Biochemist: The target is a bacterial 5-hydroxyisourate hydrolase: MSAITTHVLDTSRGRPARGVLVVLEVGEAGGYREIGRGETDDDGRQRGLLPPGERPLAGTYRLTFHTGAYFAALGSESFYPTVSILFDIRDPAQHHHVPLLLSPYGYTTYRGS

The starting design is an 80-residue minibinder: SLERQVYLALKHGWQDGYDVDEINVYDDEGLSFRLKADASKYEGVDTKNLTEEETIKLMYSLFGEDLKEALAIVERRRNQ

Computed backbone of the complex, before any changes:
Amino acid sequence: MSAITTHVLDTSRGRPARGVLVVLEVGEAGGYREIGRGETDDDGRQRGLLPPGERPLAGTYRLTFHTGAYFAALGSESFYPTVSILFDIRDPAQHHHVPLLLSPYGYTTYRGS
Amino acid sequence: SLERQVYLALKHGWQDGYDVDEINVYDDEGLSFRLKADASKYEGVDTKNLTEEETIKLMYSLFGEDLKEALAIVERRRNQ
Repeated sequence: MSAITTHVLDTSRGRPARGVLVVLEVGEAGGYREIGRGETDDDGRQRGLLPPGERPLAGTYRLTFHTGAYFAALGSESFYPTVSILFDIRDPAQHHHVPLLLSPYGYTTYRGS
Repeated sequence: SLERQVYLALKHGWQDGYDVDEINVYDDEGLSFRLKADASKYEGVDTKNLTEEETIKLMYSLFGEDLKEALAIVERRRNQ
């Protein structure tokens, strides 16, 4: 299991959101650098943003979900072209799950242990 | 609705094996809410085996007045 995972639920359909491009970036001086990407699977999950066993350094990270393209492929109107979630990693030994509950007009994320 | 979004975030997180301790909600009207859970309310609770009624009760116990305030703000904006 990758150190950073996500799970996308399409709340407008009550189903996992398959095929959402997710891009992981790390914060550096001058901006953010991409360190992984992938699309959500049939379960709406992306588990391979980083190589297995790789531990990210402590720092600020950004996940960007290409939600507009997802809804466009379904023929739906949507409000956000992308959704980005900033989060901190303070303990690289911990697993970090950054989920998204997505609708065309809003979204929710949560944190937990 | 905000209440429904919070409910779904809890059920989604619990099903994946997480104790949900913070929920961030964003809408298309520029409102956002950050709700932090009182983690002590999880003591002795089997979150995967709650009825809908028990879930709603725990939801309000976890987030308390913060959730009530957020709901009131949303309702006031809807009535403008």

Where do they meet?

Structural biologist: The binder's first strand pairs with the target's C-terminal strand, Y107 to S113, and its first helix lies against target H7, L9, T11, L101 and Y110. The loop after the binder strand reaches target Y105. All structures and effects here come from computation, not from experiment.

Biochemist: What does Y26→V do? That strand tyrosine pairs backbones with target Y107 and packs against it.

Structural biologist: Predicted affinity increases greatly, and this mutant becomes the baseline. Valine keeps both interactions, although backbone hydrogen bonds from binder D27 to target Y80 and binder D28 to target Y105 are lost. A compact, β-branched residue probably suits this strand position better than a large ring.

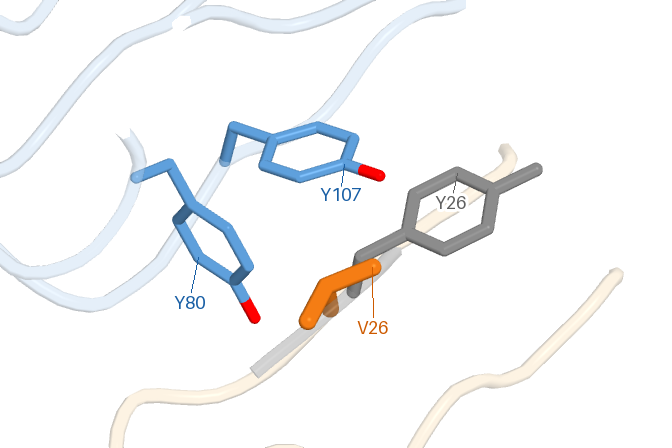
Y26→V beside target Y80 and Y107, with the old side chain gray, the new one orange and target residues blue. Each close-up shows one of several predicted models, with close polar atoms joined by dashes; the text follows the consensus of the predictions, so the two can differ.

Biochemist: Next door, D27 now only grazes target Y105 and G106. What about D27→Y?

Structural biologist: Predicted affinity decreases sharply. The tyrosine finds no steady partner, and binder D28 leaves target Y105. Binder E29 settles against target F79 and Y105, and binder V26 against target Y80. The ring may disturb how the end of the strand sits.

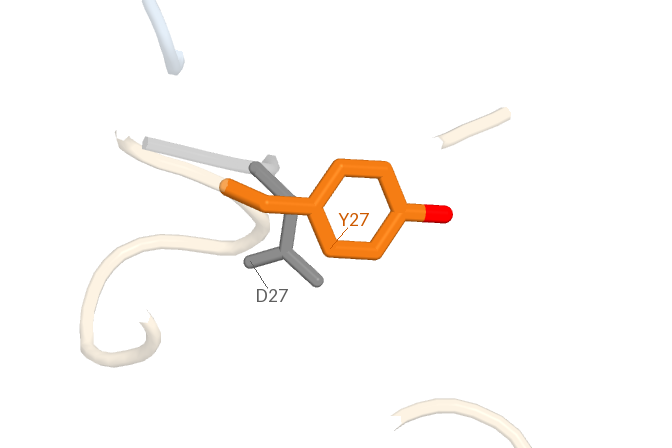
D27→Y, with no target residue near enough to draw.

Biochemist: In the helix, D16 hydrogen-bonds to target H7 and forms a salt bridge with target R45. What happens with D16→R?

Structural biologist: Predicted affinity is about the same, so the baseline keeps aspartate. Arginine puts a positive charge near R45, and binder L8 loses its contact with target T11, but the new side chain lies against target H97 and hydrogen-bonds to it. The gains and losses may cancel.

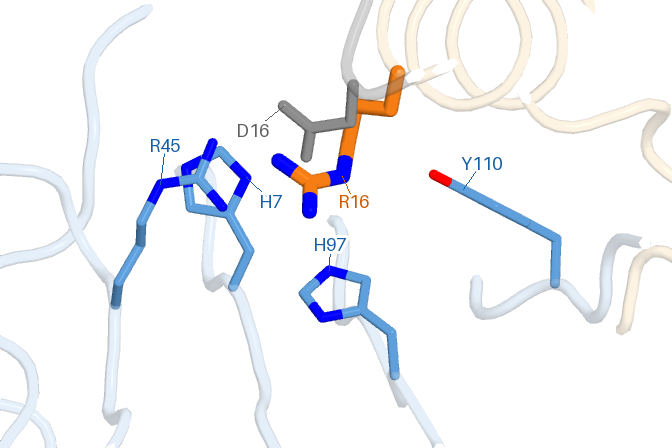
D16→R among target H7, R45, H97 and Y110.

Biochemist: And D27→E, back at the aspartate that brushes target Y105 and G106?

Structural biologist: Predicted affinity decreases. Glutamate only skims those two and target Y80, while a salt bridge between binder D21 and target R111 disappears. Since tyrosine also loses ground, a short side chain may fit best, though the local contacts explain little.

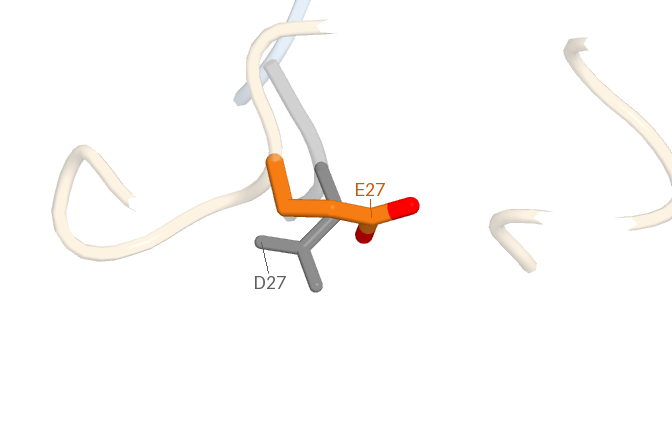
D27→E, with no target residue within drawing distance.

Biochemist: V25, in the strand, rests against target T108. How does V25→Q fare?

Structural biologist: There is a large decrease in predicted affinity. Glutamine still contacts T108, but binder Q5 loses its hydrogen bond to that threonine. Binder D27 and D28 recover their starting backbone bonds, and D28 meets target F79, without making up the difference. A longer, polar residue probably fits poorly where the binder's helix and strand converge.

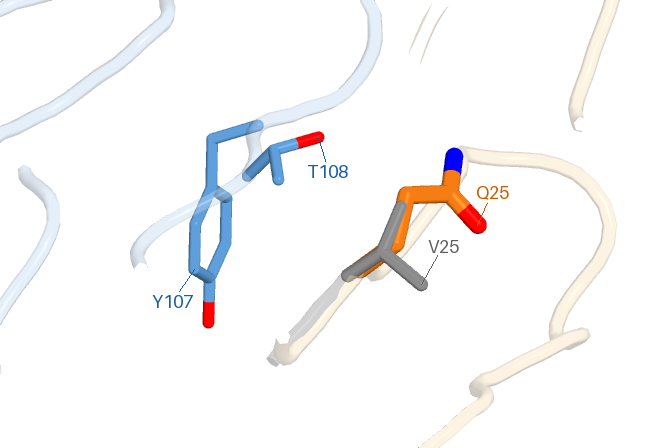
V25→Q next to target Y107 and T108.

Biochemist: The backbone of helix residue G13 hydrogen-bonds to target Y110. What does G13→E give?

Structural biologist: Predicted affinity decreases steeply, and the binder can no longer be placed reliably on the target. Glycine presumably lets the helix approach Y110 closely, leaving no room for glutamate.

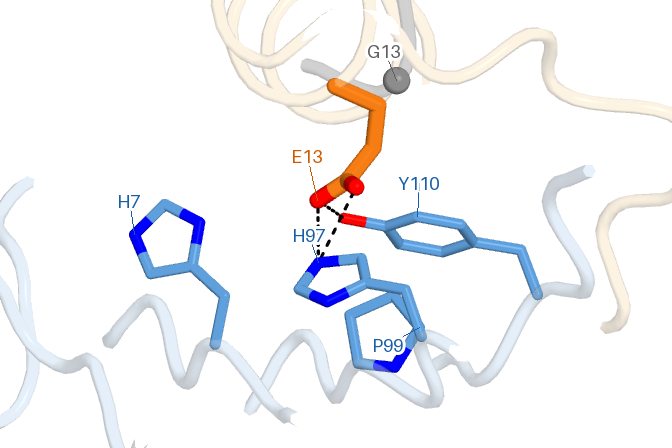
G13→E with target H7, H97, P99 and Y110.

Biochemist: And G13→I, putting a hydrophobic residue at that same contact with target Y110?

Structural biologist: Again predicted affinity decreases greatly, with no trustworthy arrangement of the complex. Charged and nonpolar replacements behave alike, which suggests that size is the problem.

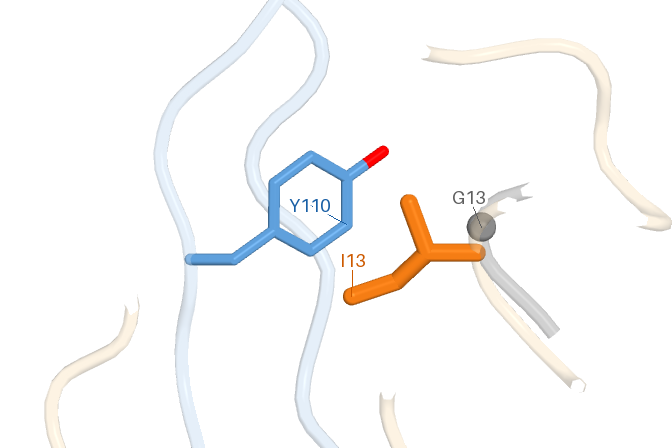
G13→I beside target Y110.

Biochemist: Strand residue E22 pairs backbones with target R111 and also leans on it. What about E22→A?

Structural biologist: Predicted affinity is essentially unchanged, and E22 stays. Alanine gives up the packing but retains the backbone hydrogen bond, so this position seems to contribute mainly through its main chain.

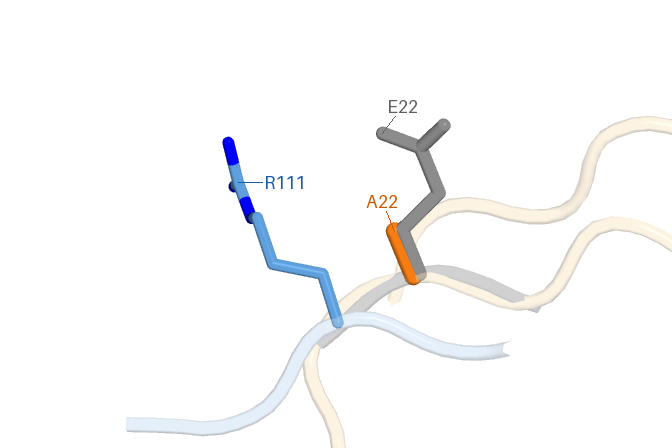
E22→A opposite target R111.

Biochemist: In the baseline, loop residue D28 hydrogen-bonds to target S103 and the backbone of target G106, and lies against target Y105. What follows from D28→V?

Structural biologist: Predicted affinity decreases by a wide margin. Valine packs against target F79 and Y105 and makes a backbone bond to the latter, while binder H12 picks up target P99. The bonds to S103 and G106 are gone, however. Nonpolar contact apparently cannot replace what a small acidic residue offers here.

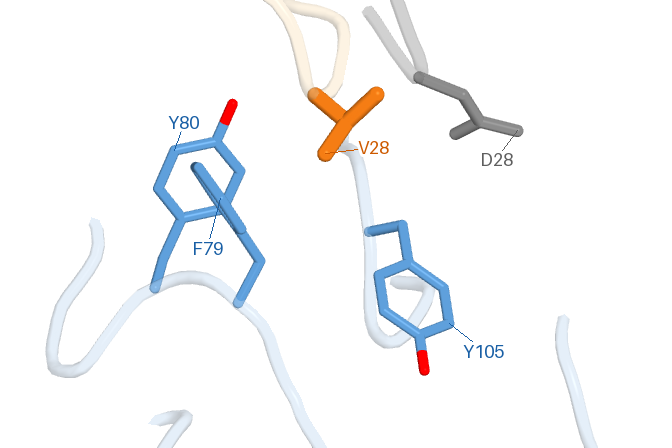
D28→V near target F79, Y80 and Y105, with the old binder superimposed on the new pose.

Biochemist: What about D28→P, replacing the same contacts with target S103, Y105 and G106?

Structural biologist: This also brings a large decrease in predicted affinity. Only the packing against Y105 survives. Elsewhere, binder N24 gains packing with target T109 and binder L8 loses target T11. Proline lacks the carboxylate and restricts the backbone, and either could matter.

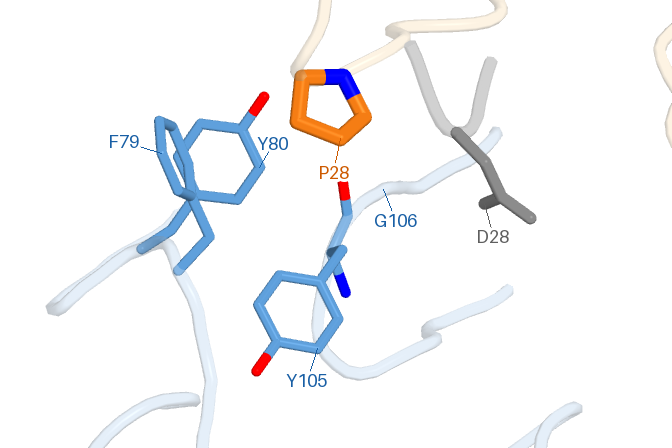
D28→P near target F79, Y80, Y105 and G106, with the old binder overlaid on the new pose.

Biochemist: Helix residue H12 sits against target L9 in this baseline. What does H12→V do?

Structural biologist: Predicted affinity holds roughly level, so histidine remains. Valine touches target L9 and L101, while binder G13 loses its hydrogen bond to target Y110. Hydrophobic contact with the leucines may offset that loss.

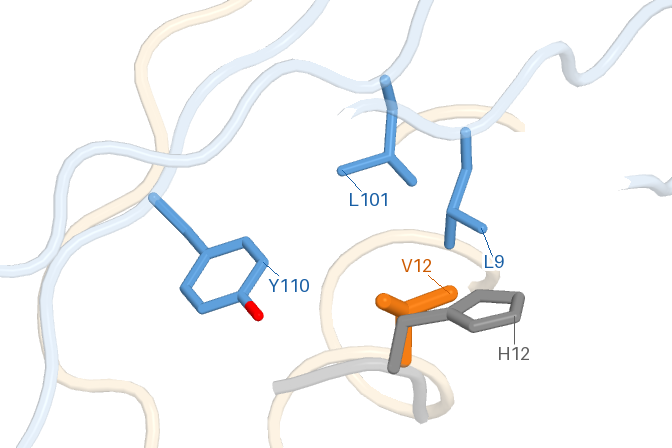
H12→V with target L9, L101 and Y110.

Biochemist: Strand residue I23 makes only glancing contact with target T108, T109 and Y110. And I23→H?

Structural biologist: Predicted affinity decreases heavily, and no dependable binding mode emerges. Such light contacts don't explain it. Isoleucine may support the strand or its packing within the binder in a way that a polar ring cannot.

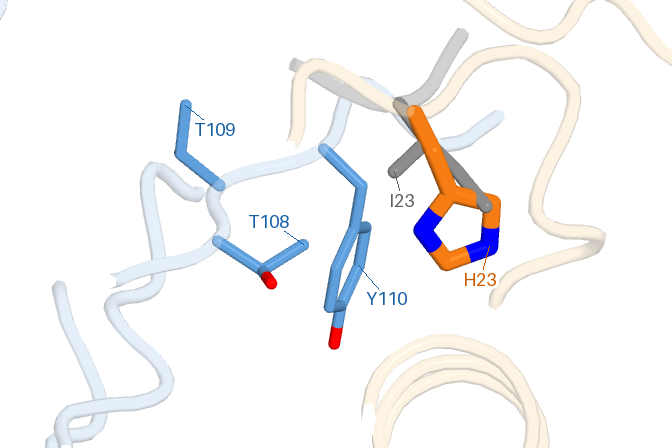
I23→H alongside target T108, T109 and Y110.

Biochemist: At the start of the strand, D19 pairs backbones with target S113. What is the effect of D19→L?

Structural biologist: Predicted affinity increases, and L19 joins V26 in the baseline. The backbone bond persists and no new contact appears, so the reason is uncertain. S113 ends the target chain, and removing a negative charge near that terminus may help. Leucine also generally suits a strand better than aspartate does.

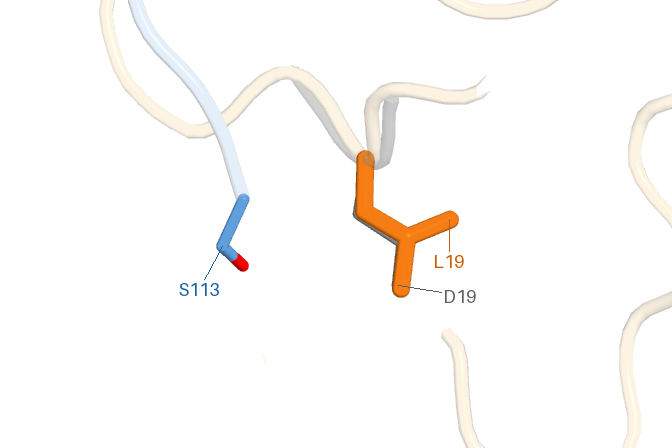
D19→L beside target S113.

Biochemist: With that baseline, D28 hydrogen-bonds to target S103 and rests on target Y105. How does D28→H compare?

Structural biologist: Predicted affinity decreases markedly. Histidine keeps both interactions, so the contacts don't account for it. Taken with valine and proline, this suggests that aspartate's charge or its effect on the loop's shape matters beyond the bond to S103.

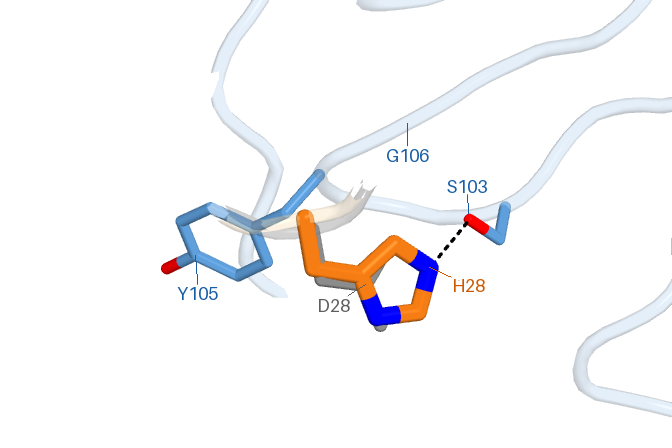
D28→H with target S103, Y105 and G106.

Biochemist: D16 still engages target H7 and R45. What if it is lengthened, as in D16→E?

Structural biologist: Predicted affinity stays about where it is, and the change is not carried forward. Glutamate preserves the salt bridge to R45 but drops the hydrogen bond to H7, while binder Y18 gains contact with target S113. As with arginine, the site seems able to trade one interaction for another.

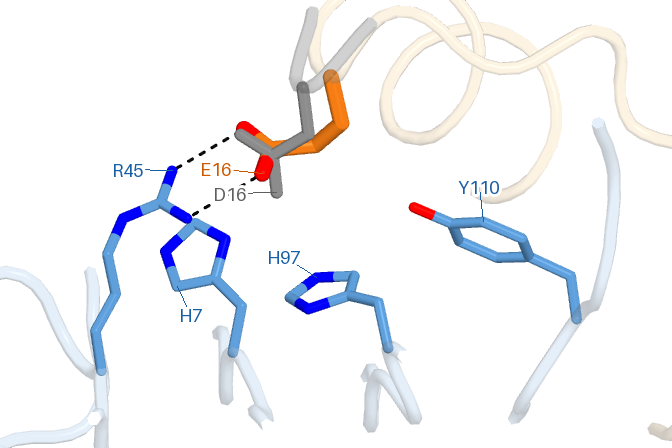
D16→E among target H7, R45, H97 and Y110.

Biochemist: And L19→H, where leucine has its backbone bond to target S113?

Structural biologist: Predicted affinity decreases. That bond remains, and binder D21 even adds hydrogen bonding to S113. Leucine's advantage may lie in its nonpolar character or its effect on the strand, which the contacts don't reveal.

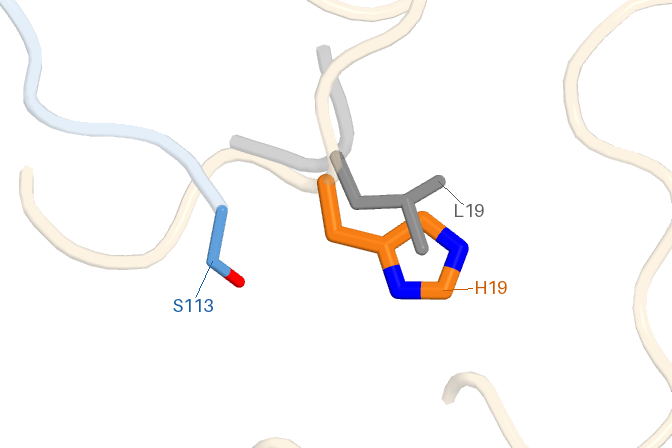
L19→H next to target S113.

Biochemist: L8, in the helix, packs against target T11. What does L8→P do?

Structural biologist: Predicted affinity decreases strongly. Proline leaves T11 and merely brushes target L101, and binder D16 loses its bond to target H7. Binder A9, H12 and N24 gain packing with target Y110, P99 and T109, respectively. Lacking an amide hydrogen, proline probably distorts the helix and shifts its seating.

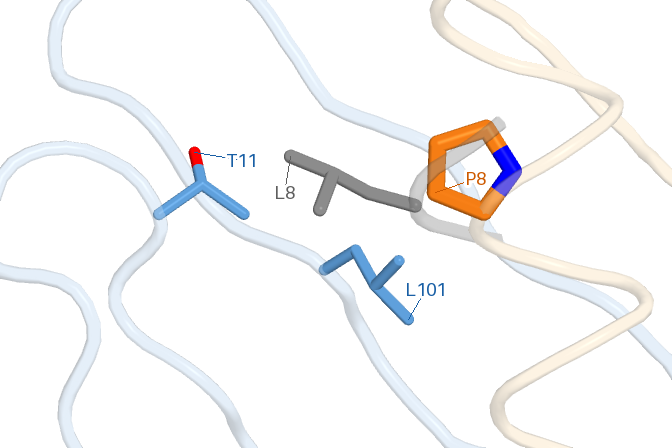
L8→P with target T11 and L101.

Biochemist: Strand residue D21 pairs backbones with target R111. What about D21→F?

Structural biologist: The decrease in predicted affinity is large, and the binder's placement becomes uncertain. Aspartate may favor the local backbone shape or complement the arginine's charge, and a bulky aromatic ring might do neither.

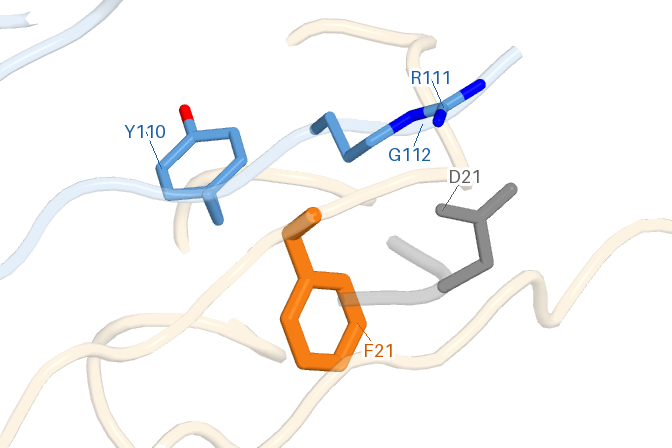
D21→F near target Y110, R111 and G112, with the mutant superimposed on the earlier design's pose.

Biochemist: How about L19→R, again at the backbone pairing with target S113?

Structural biologist: Relative to leucine, predicted affinity decreases. The pairing holds, and binder D21 gains a hydrogen bond to S113. Arginine and histidine both lack a negative charge yet trail leucine, so charge removal alone probably doesn't explain the preference.

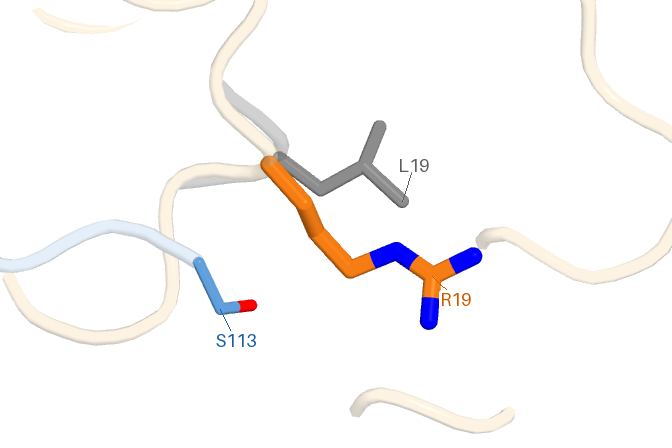
L19→R beside target S113.

Biochemist: Which design comes out best overall?

Structural biologist: The Y26→V/D19→L mutant, which has a confidently modelled interface and a large increase in predicted affinity over the start: SLERQVYLALKHGWQDGYLVDEINVVDDEGLSFRLKADASKYEGVDTKNLTEEETIKLMYSLFGEDLKEALAIVERRRNQ

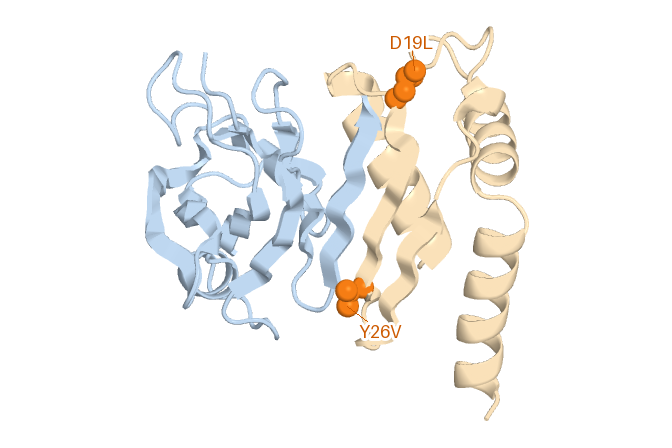
The whole final complex, with the target pale blue, the binder pale orange and the side chains from Y26→V/D19→L as orange spheres.

Biochemist: So what does this target want from a binder?

Structural biologist: The predictions favor a strand that pairs with target Y107, T109, R111 and S113. Along it, they prefer leucine at binder position 19, aspartate at 21 and 27, and β-branched hydrophobic residues at 23, 25 and 26, followed by aspartate at 28 facing target S103 and Y105. In the binder helix, they favor L8 against target T11 and glycine at 13 beside target Y110. Binder Q5, Y18, V20 and N24 also make contacts, but their preferences are untested.

There is some latitude for valine at binder position 12, glutamate or arginine at 16, and alanine at 22. The predictions argue against bulk at 13, proline at 8, aromatic rings at 21, 23, 26 or 27, glutamine at 25, and replacing D28, even when the replacement appears to keep its contacts.